# Swaps in a minibinder against Protein yippee-like

The target is Protein yippee-like, possibly one domain of it: MSSEAYKMLVCKNCRTLLANEINIESKTFHGQSGPAVLITRVHNITVAKPTQRWMVTGCHVIRWVSCAGCKSAVGWTYVAVDDERQKYKLGKFVLETEQLEKIRPPPLVDCAVY
The binder is an 83-residue minibinder, and the first template is: DINEFESYVFFDNLSEIGGFFAKLAKQDPKLYKKIAKILKNEKGYIKYIRKSKKYTKKQKKYRIRIFKIARKAYLKYIKKLKQ

Every structure and every effect on binding described here is inferred by computation, not observed in an experiment.

1. What happens when Q becomes P at position 27, in the binder's helix 2? The mutant is expected to be a much weaker binder, so the template stays as it is. Q27 rests against the target's W54, and P27 still does. The loss shows up elsewhere: the binder's V9 lets go of W54, M55 and V56 on the target. A likely reason is that proline fits poorly inside a helix and disturbs the binder's shape.

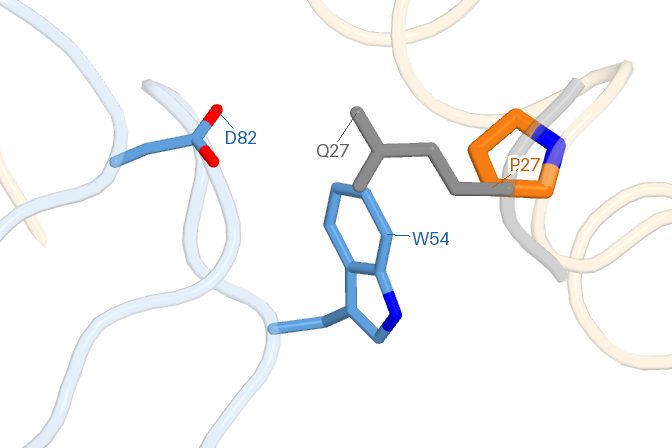
Q27P in close-up, with the old side chain in gray, the new one in orange and the target's W54 and D82 in blue. Each close-up shows one of several predicted models, with close polar atoms joined by dashes; the text goes by what most predictions agree on, which may be fewer bonds.

2. How does the template respond to two loop swaps made together, L to R at position 14 and E to D at position 16? Predicted affinity falls sharply, and neither swap is kept. E16 had bonded to the target's Y88, paired with its K89 and touched T57; the shorter D16 loses all three. R14 keeps the target's H30 but leaves V56. Aspartate probably reaches less far than glutamate, though the pair of swaps can't be separated.

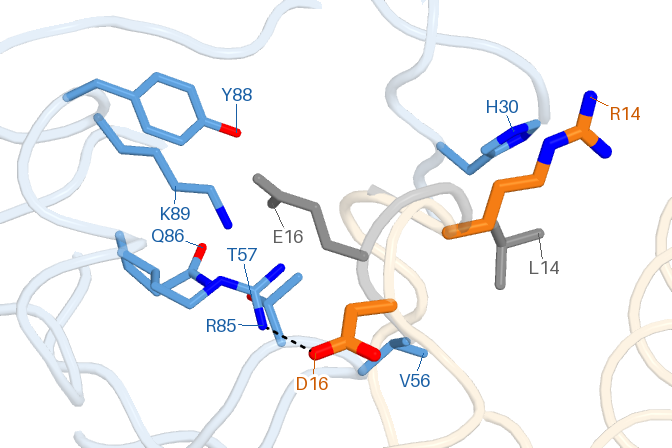
L14R and E16D in close-up, near the target's H30, V56, T57, R85, Q86, Y88 and K89.

3. Can F become H at position 10, in helix 1, while Y becomes Q at position 62, in helix 5? Predicted binding is about the same, and the template is unchanged. H10 loses the target's R53 but keeps Q32, M55, W64 and W76, along with backbone hydrogen bonds to W54 and V56. Q62 keeps only G34, giving up H30 and P35. The binder's L14 gains a backbone bond with the target's T28, which may offset some of this.

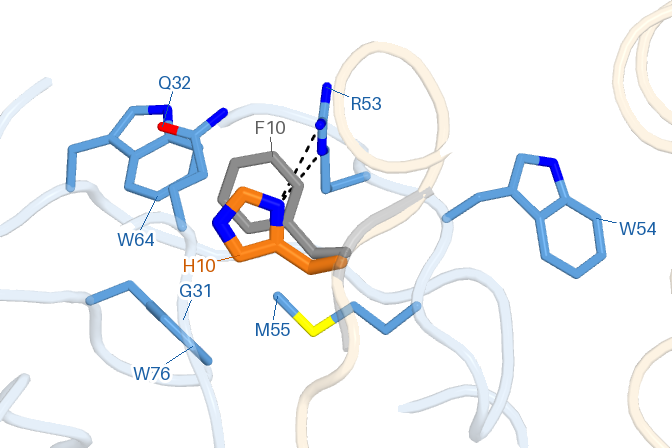
F10H in close-up, with the target's G31, Q32, R53, W54, M55, W64 and W76.

4. What if N turns into Y at position 13, in the loop, and L into V at position 24, in helix 2? Together the swaps are predicted to weaken binding, and the template stands. N13 hydrogen-bonds to the target's T28 and Y88 and touches F29. Y13 lies against T28 and F29 but makes neither hydrogen bond. V24 still meets W54. The small, polar asparagine probably suits this spot better than a bulky ring, although the valine may share the blame.

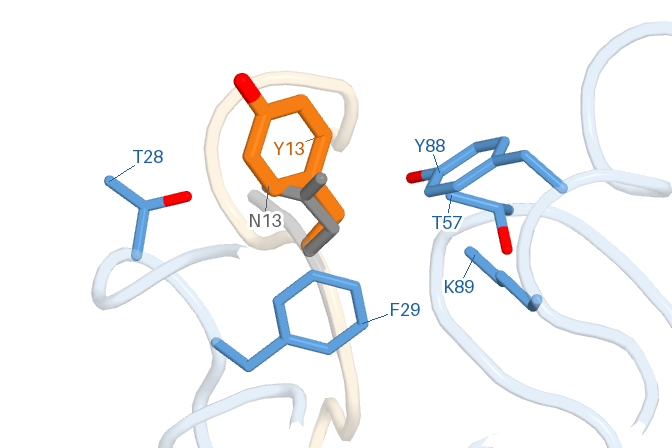
N13Y in close-up, with the target's T28, F29, T57, Y88 and K89.

5. What do F to Y at position 11, in the loop, and G to E at position 19, in helix 2, do as a pair? The mutant is predicted to bind more tightly and becomes the new template. F11 touched only the target's V56. Y11 reaches G31, Q32, R53, M55, W64 and W76, and hydrogen-bonds to Q32. G19 had no steady contact, while E19 forms a salt bridge with the target's R85. Tyrosine's mix of ring and polar hydroxyl plausibly suits this pocket, but the gain belongs to the pair.

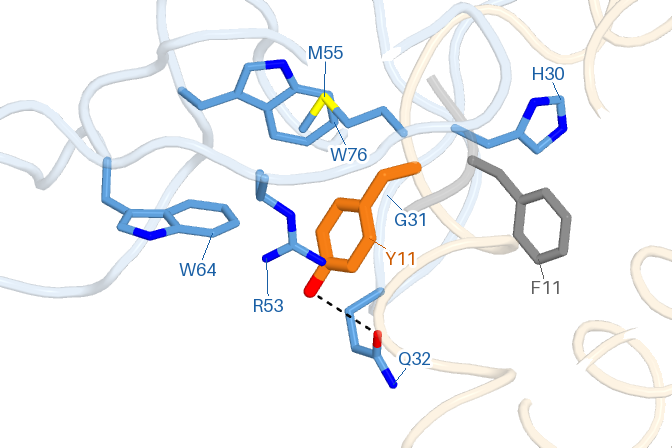
F11Y in close-up, with the target's H30, G31, Q32, R53, M55, W64 and W76.

6. Does the new template tolerate E to Q at position 6, in helix 1, together with F to Y at position 20, in helix 2? Predicted binding is weaker, and both swaps are dropped. The swapped residues hardly change their contacts: position 6 stays at the edge of the target's Q32, and position 20 stays against M55 and V56. Nearby, S7 loses its backbone hydrogen bond to R53 and Y8 leaves W54. The contacts don't show which swap is responsible.

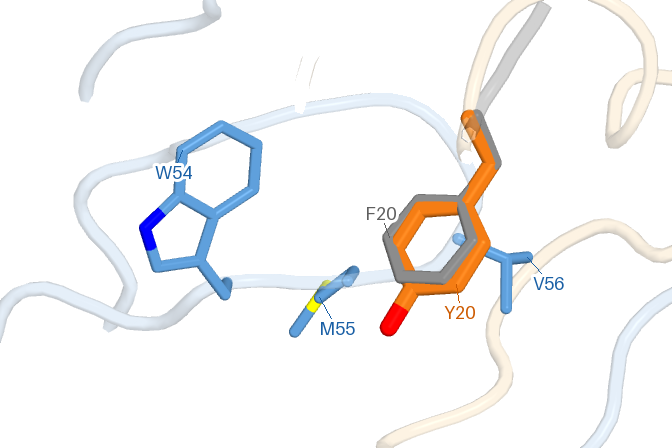
F20Y in close-up, with the target's W54, M55 and V56.

7. Would a larger ring help at position 8, in helix 1, where Y is swapped for W? The mutant is expected to bind about as well as the template, which is kept. Y8 rests on the target's W54. W8 does too, while also touching M55 and V56 and hydrogen-bonding to the backbone of M55. The extra contacts bring no predicted gain, and nothing in the interface explains why.

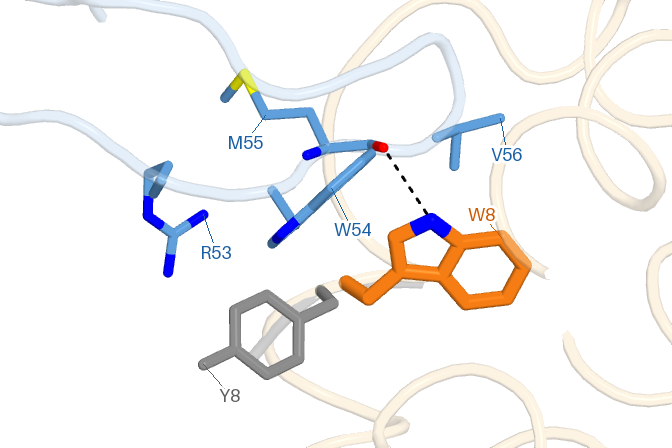
Y8W in close-up, with the target's R53, W54, M55 and V56.

8. What follows when Q becomes R at position 27, in helix 2, and L becomes K at position 31, in helix 3? Predicted affinity rises, and both swaps enter the template. R27 stays on the target's W54 and adds a salt bridge with D82. K31 also keeps W54, though the binder's D28 moves off it. The new pairing of opposite charges at D82 is a reasonable explanation, but the lysine's share is unknown.

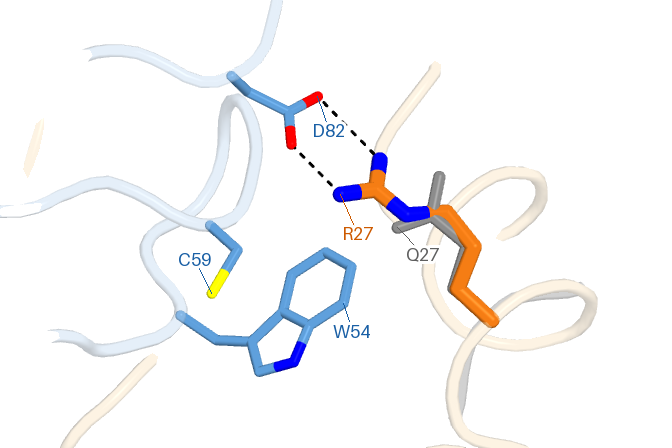
Q27R in close-up, with the target's W54, C59 and D82.

9. With Y11 now in the template, what do Y to I at position 11 and N to D at position 13 do to this loop? The double mutant is predicted to bind more weakly and isn't carried forward. I11 keeps most of the pocket and even adds the target's H30, but it loses the hydrogen bond to Q32. D13 still bonds to T28 but no longer to Y88. Isoleucine has no polar group to replace the tyrosine's hydroxyl, which may matter here, though the D13 swap clouds the picture.

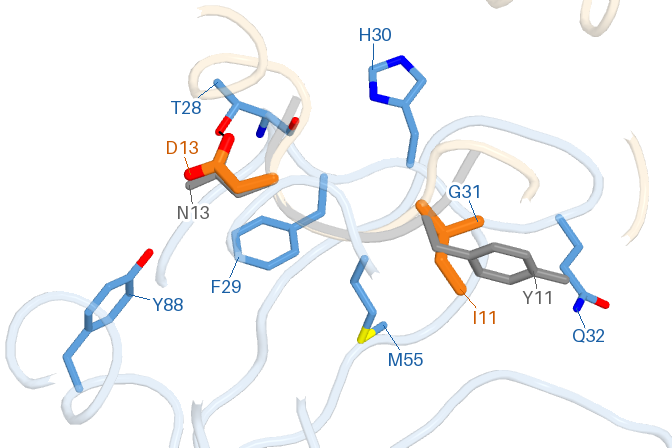
Y11I and N13D in close-up, with the target's T28, F29, H30, G31, Q32, M55 and Y88.

10. What if two earlier swaps are reversed, Y to F at position 11 and K to L at position 31? The mutant is expected to be a much weaker binder, and the template holds. F11 falls back to touching only the target's V56, losing G31, Q32, R53, M55, W64 and W76. L31 still lies on W54, as K31 did. The missing hydroxyl at position 11 is the likelier cause, but the two reversals weren't tested apart.

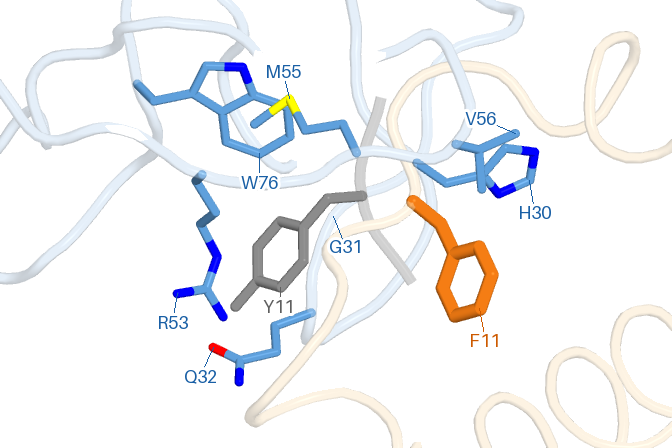
Y11F in close-up, with the target's H30, G31, Q32, R53, M55, V56 and W76.

11. How does a flexible, unringed side chain do at position 8, with Y swapped for M? Predicted binding is stronger, and M8 joins the template. The listed contact is the same before and after: both side chains lie against the target's W54. Since only this residue changed, the credit is its own, but the contacts don't reveal where the gain comes from.

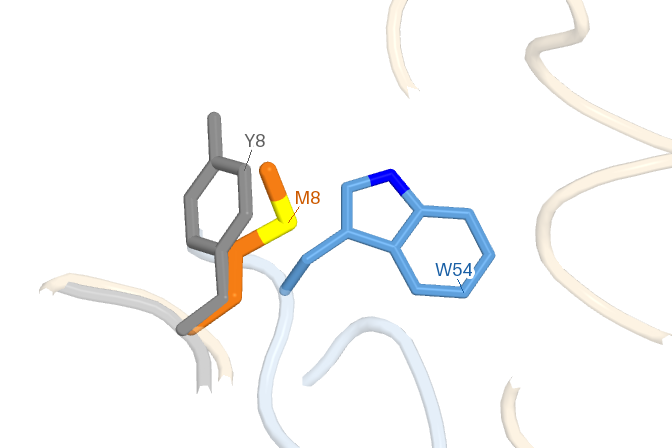
Y8M in close-up, with the target's W54.

12. Does the shape of a greasy side chain matter at position 14, in the loop, where L is swapped for I? Hardly: predicted affinity is about level, and the template keeps L14. Both residues rest on the target's H30 and share a backbone hydrogen bond with T28. I14 adds a backbone bond to H30, while Y11 loses touch with G31. The two side chains are alike in size and polarity, which probably explains the small effect.

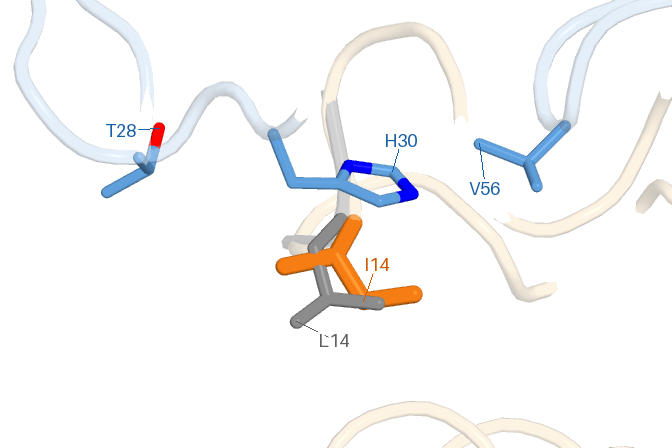
L14I in close-up, with the target's T28, H30 and V56.

13. What do I to K at position 17, in helix 2, and Y to S at position 62, in helix 5, do together? They are predicted to weaken binding greatly, and the template is unchanged. Y62 hydrogen-bonds to the backbone of the target's G31 and G34 and covers S33, G34 and P35; S62 touches nothing steadily. K17 still meets V56. Serine is probably too small to reach the surface, but the lysine may contribute.

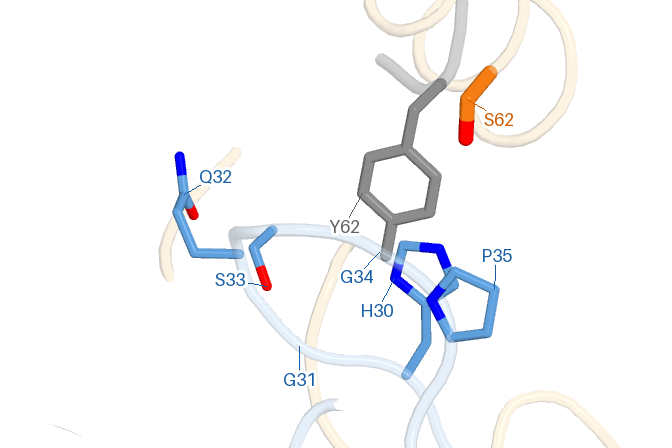
Y62S in close-up, with the target's H30, G31, Q32, S33, G34 and P35.

14. Can F become I at position 20, in helix 2, alongside R to L at position 63, in helix 5? The mutant is expected to be a weaker binder, and neither swap is kept. F20 covers the target's M55 and V56, while I20 covers W54 and V56. Position 63 only grazes Q32 either way. Losing the aromatic ring may hurt at position 20, but the contacts alone don't settle it.

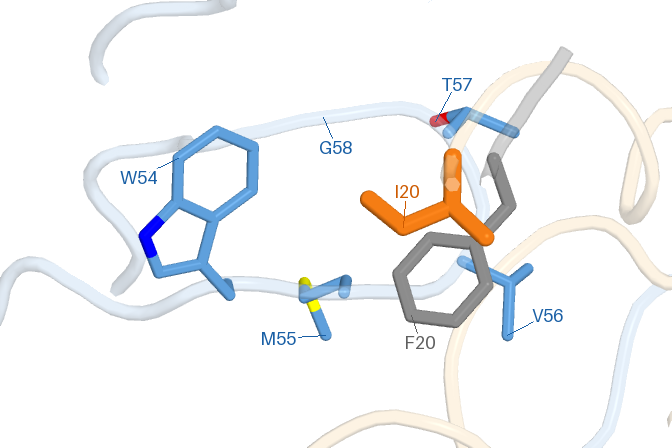
F20I in close-up, with the target's W54, M55, V56, T57 and G58.

15. How much rests on the charge at position 58, in helix 5, where K is swapped for A? Very little, it seems: predicted binding is about the same, and the template keeps its lysine. K58 forms a salt bridge with the target's E98, and A58 makes no steady contact. This pairing probably adds little because water can satisfy both charges when they are apart.

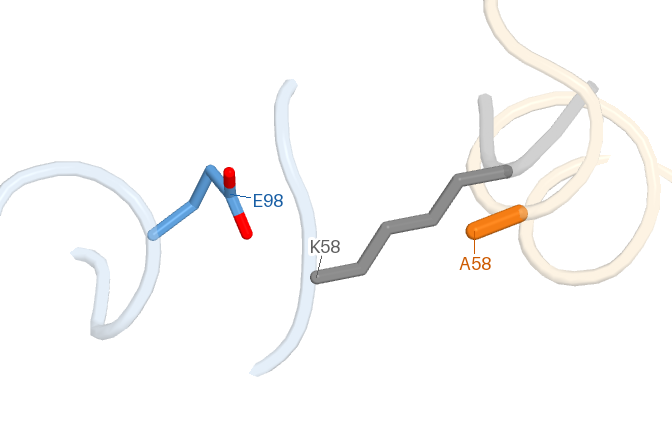
K58A in close-up, with the target's E98.

16. What if F to Y at position 20 is tried again, this time with E to S at position 6? The pair is predicted to weaken binding severely, and the template stays put. Y20 keeps the same neighbors as F20, the target's M55 and V56. E6 has no steady contact, and S6 merely skims Q32. The contacts don't account for so large a drop.

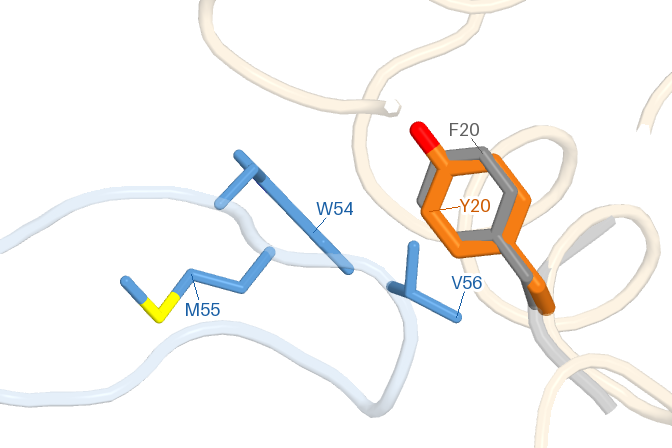
F20Y in close-up, with the target's W54, M55 and V56.

17. And what does position 6 do by itself, when E is swapped for M? Predicted affinity drops steeply, so E6 remains. M6 actually gains a backbone hydrogen bond to the target's Q32. Elsewhere, the binder's D12 loses its bond to H60, and N13 pulls away from T28. Those losses may play a part, but they hardly explain the size of the effect.

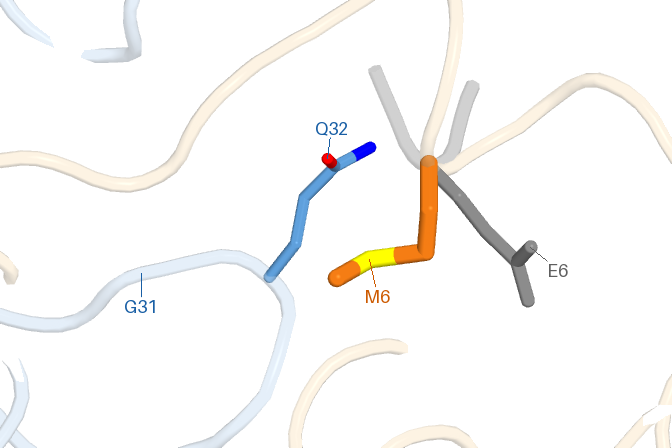
E6M in close-up, with the target's G31 and Q32.

The best design overall is therefore the template carrying Y8M, F11Y, G19E, Q27R and L31K, which is predicted to bind far more strongly than the first template: DINEFESMVFYDNLSEIGEFFAKLAKRDPKKYKKIAKILKNEKGYIKYIRKSKKYTKKQKKYRIRIFKIARKAYLKYIKKLKQ

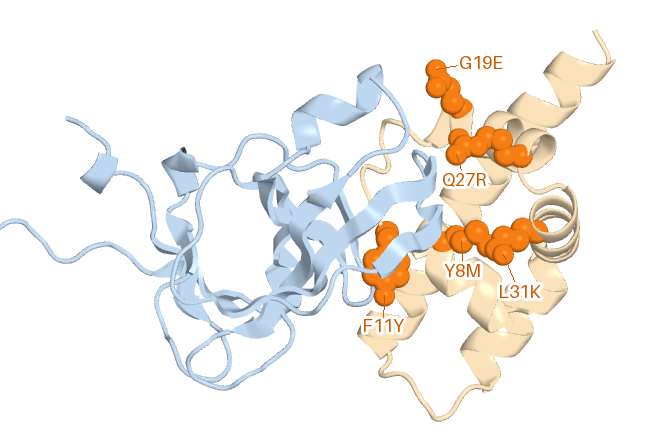
The whole final complex, with the target in pale blue, the binder in pale orange and the side chains that differ from the start as orange spheres.

What, then, does this target seem to want from a binder? The predictions favor a loop at positions 11 to 16 that combines a ring with well-placed polar groups. Position 11 favors tyrosine, which fills the pocket around the target's M55, W64 and W76 and bonds to Q32; phenylalanine and isoleucine both came out weaker, each with a partner swap. Position 13 favors asparagine, and position 16 a full-length glutamate facing Y88 and K89, though those swaps were also paired. Position 14 accepts leucine or isoleucine, while a charged arginine there was part of a much weaker pair.

Along helix 2, phenylalanine is the safest choice at position 20, facing M55 and V56, since tyrosine and isoleucine both appeared in weaker mutants. Position 27 should avoid proline and favors arginine near the acidic D82, with lysine at position 31 as its tested companion. Glutamate at position 19 can pair with R85, but its own share is untested. In helix 1, methionine is favored at position 8 against W54, and glutamate should stay at position 6 even though its contacts don't say why. Position 62 needs a side chain with reach: serine lost every contact in a much weaker pair, while glutamine, also paired, was tolerated in the first template. The salt bridge from position 58 to E98 looks dispensable.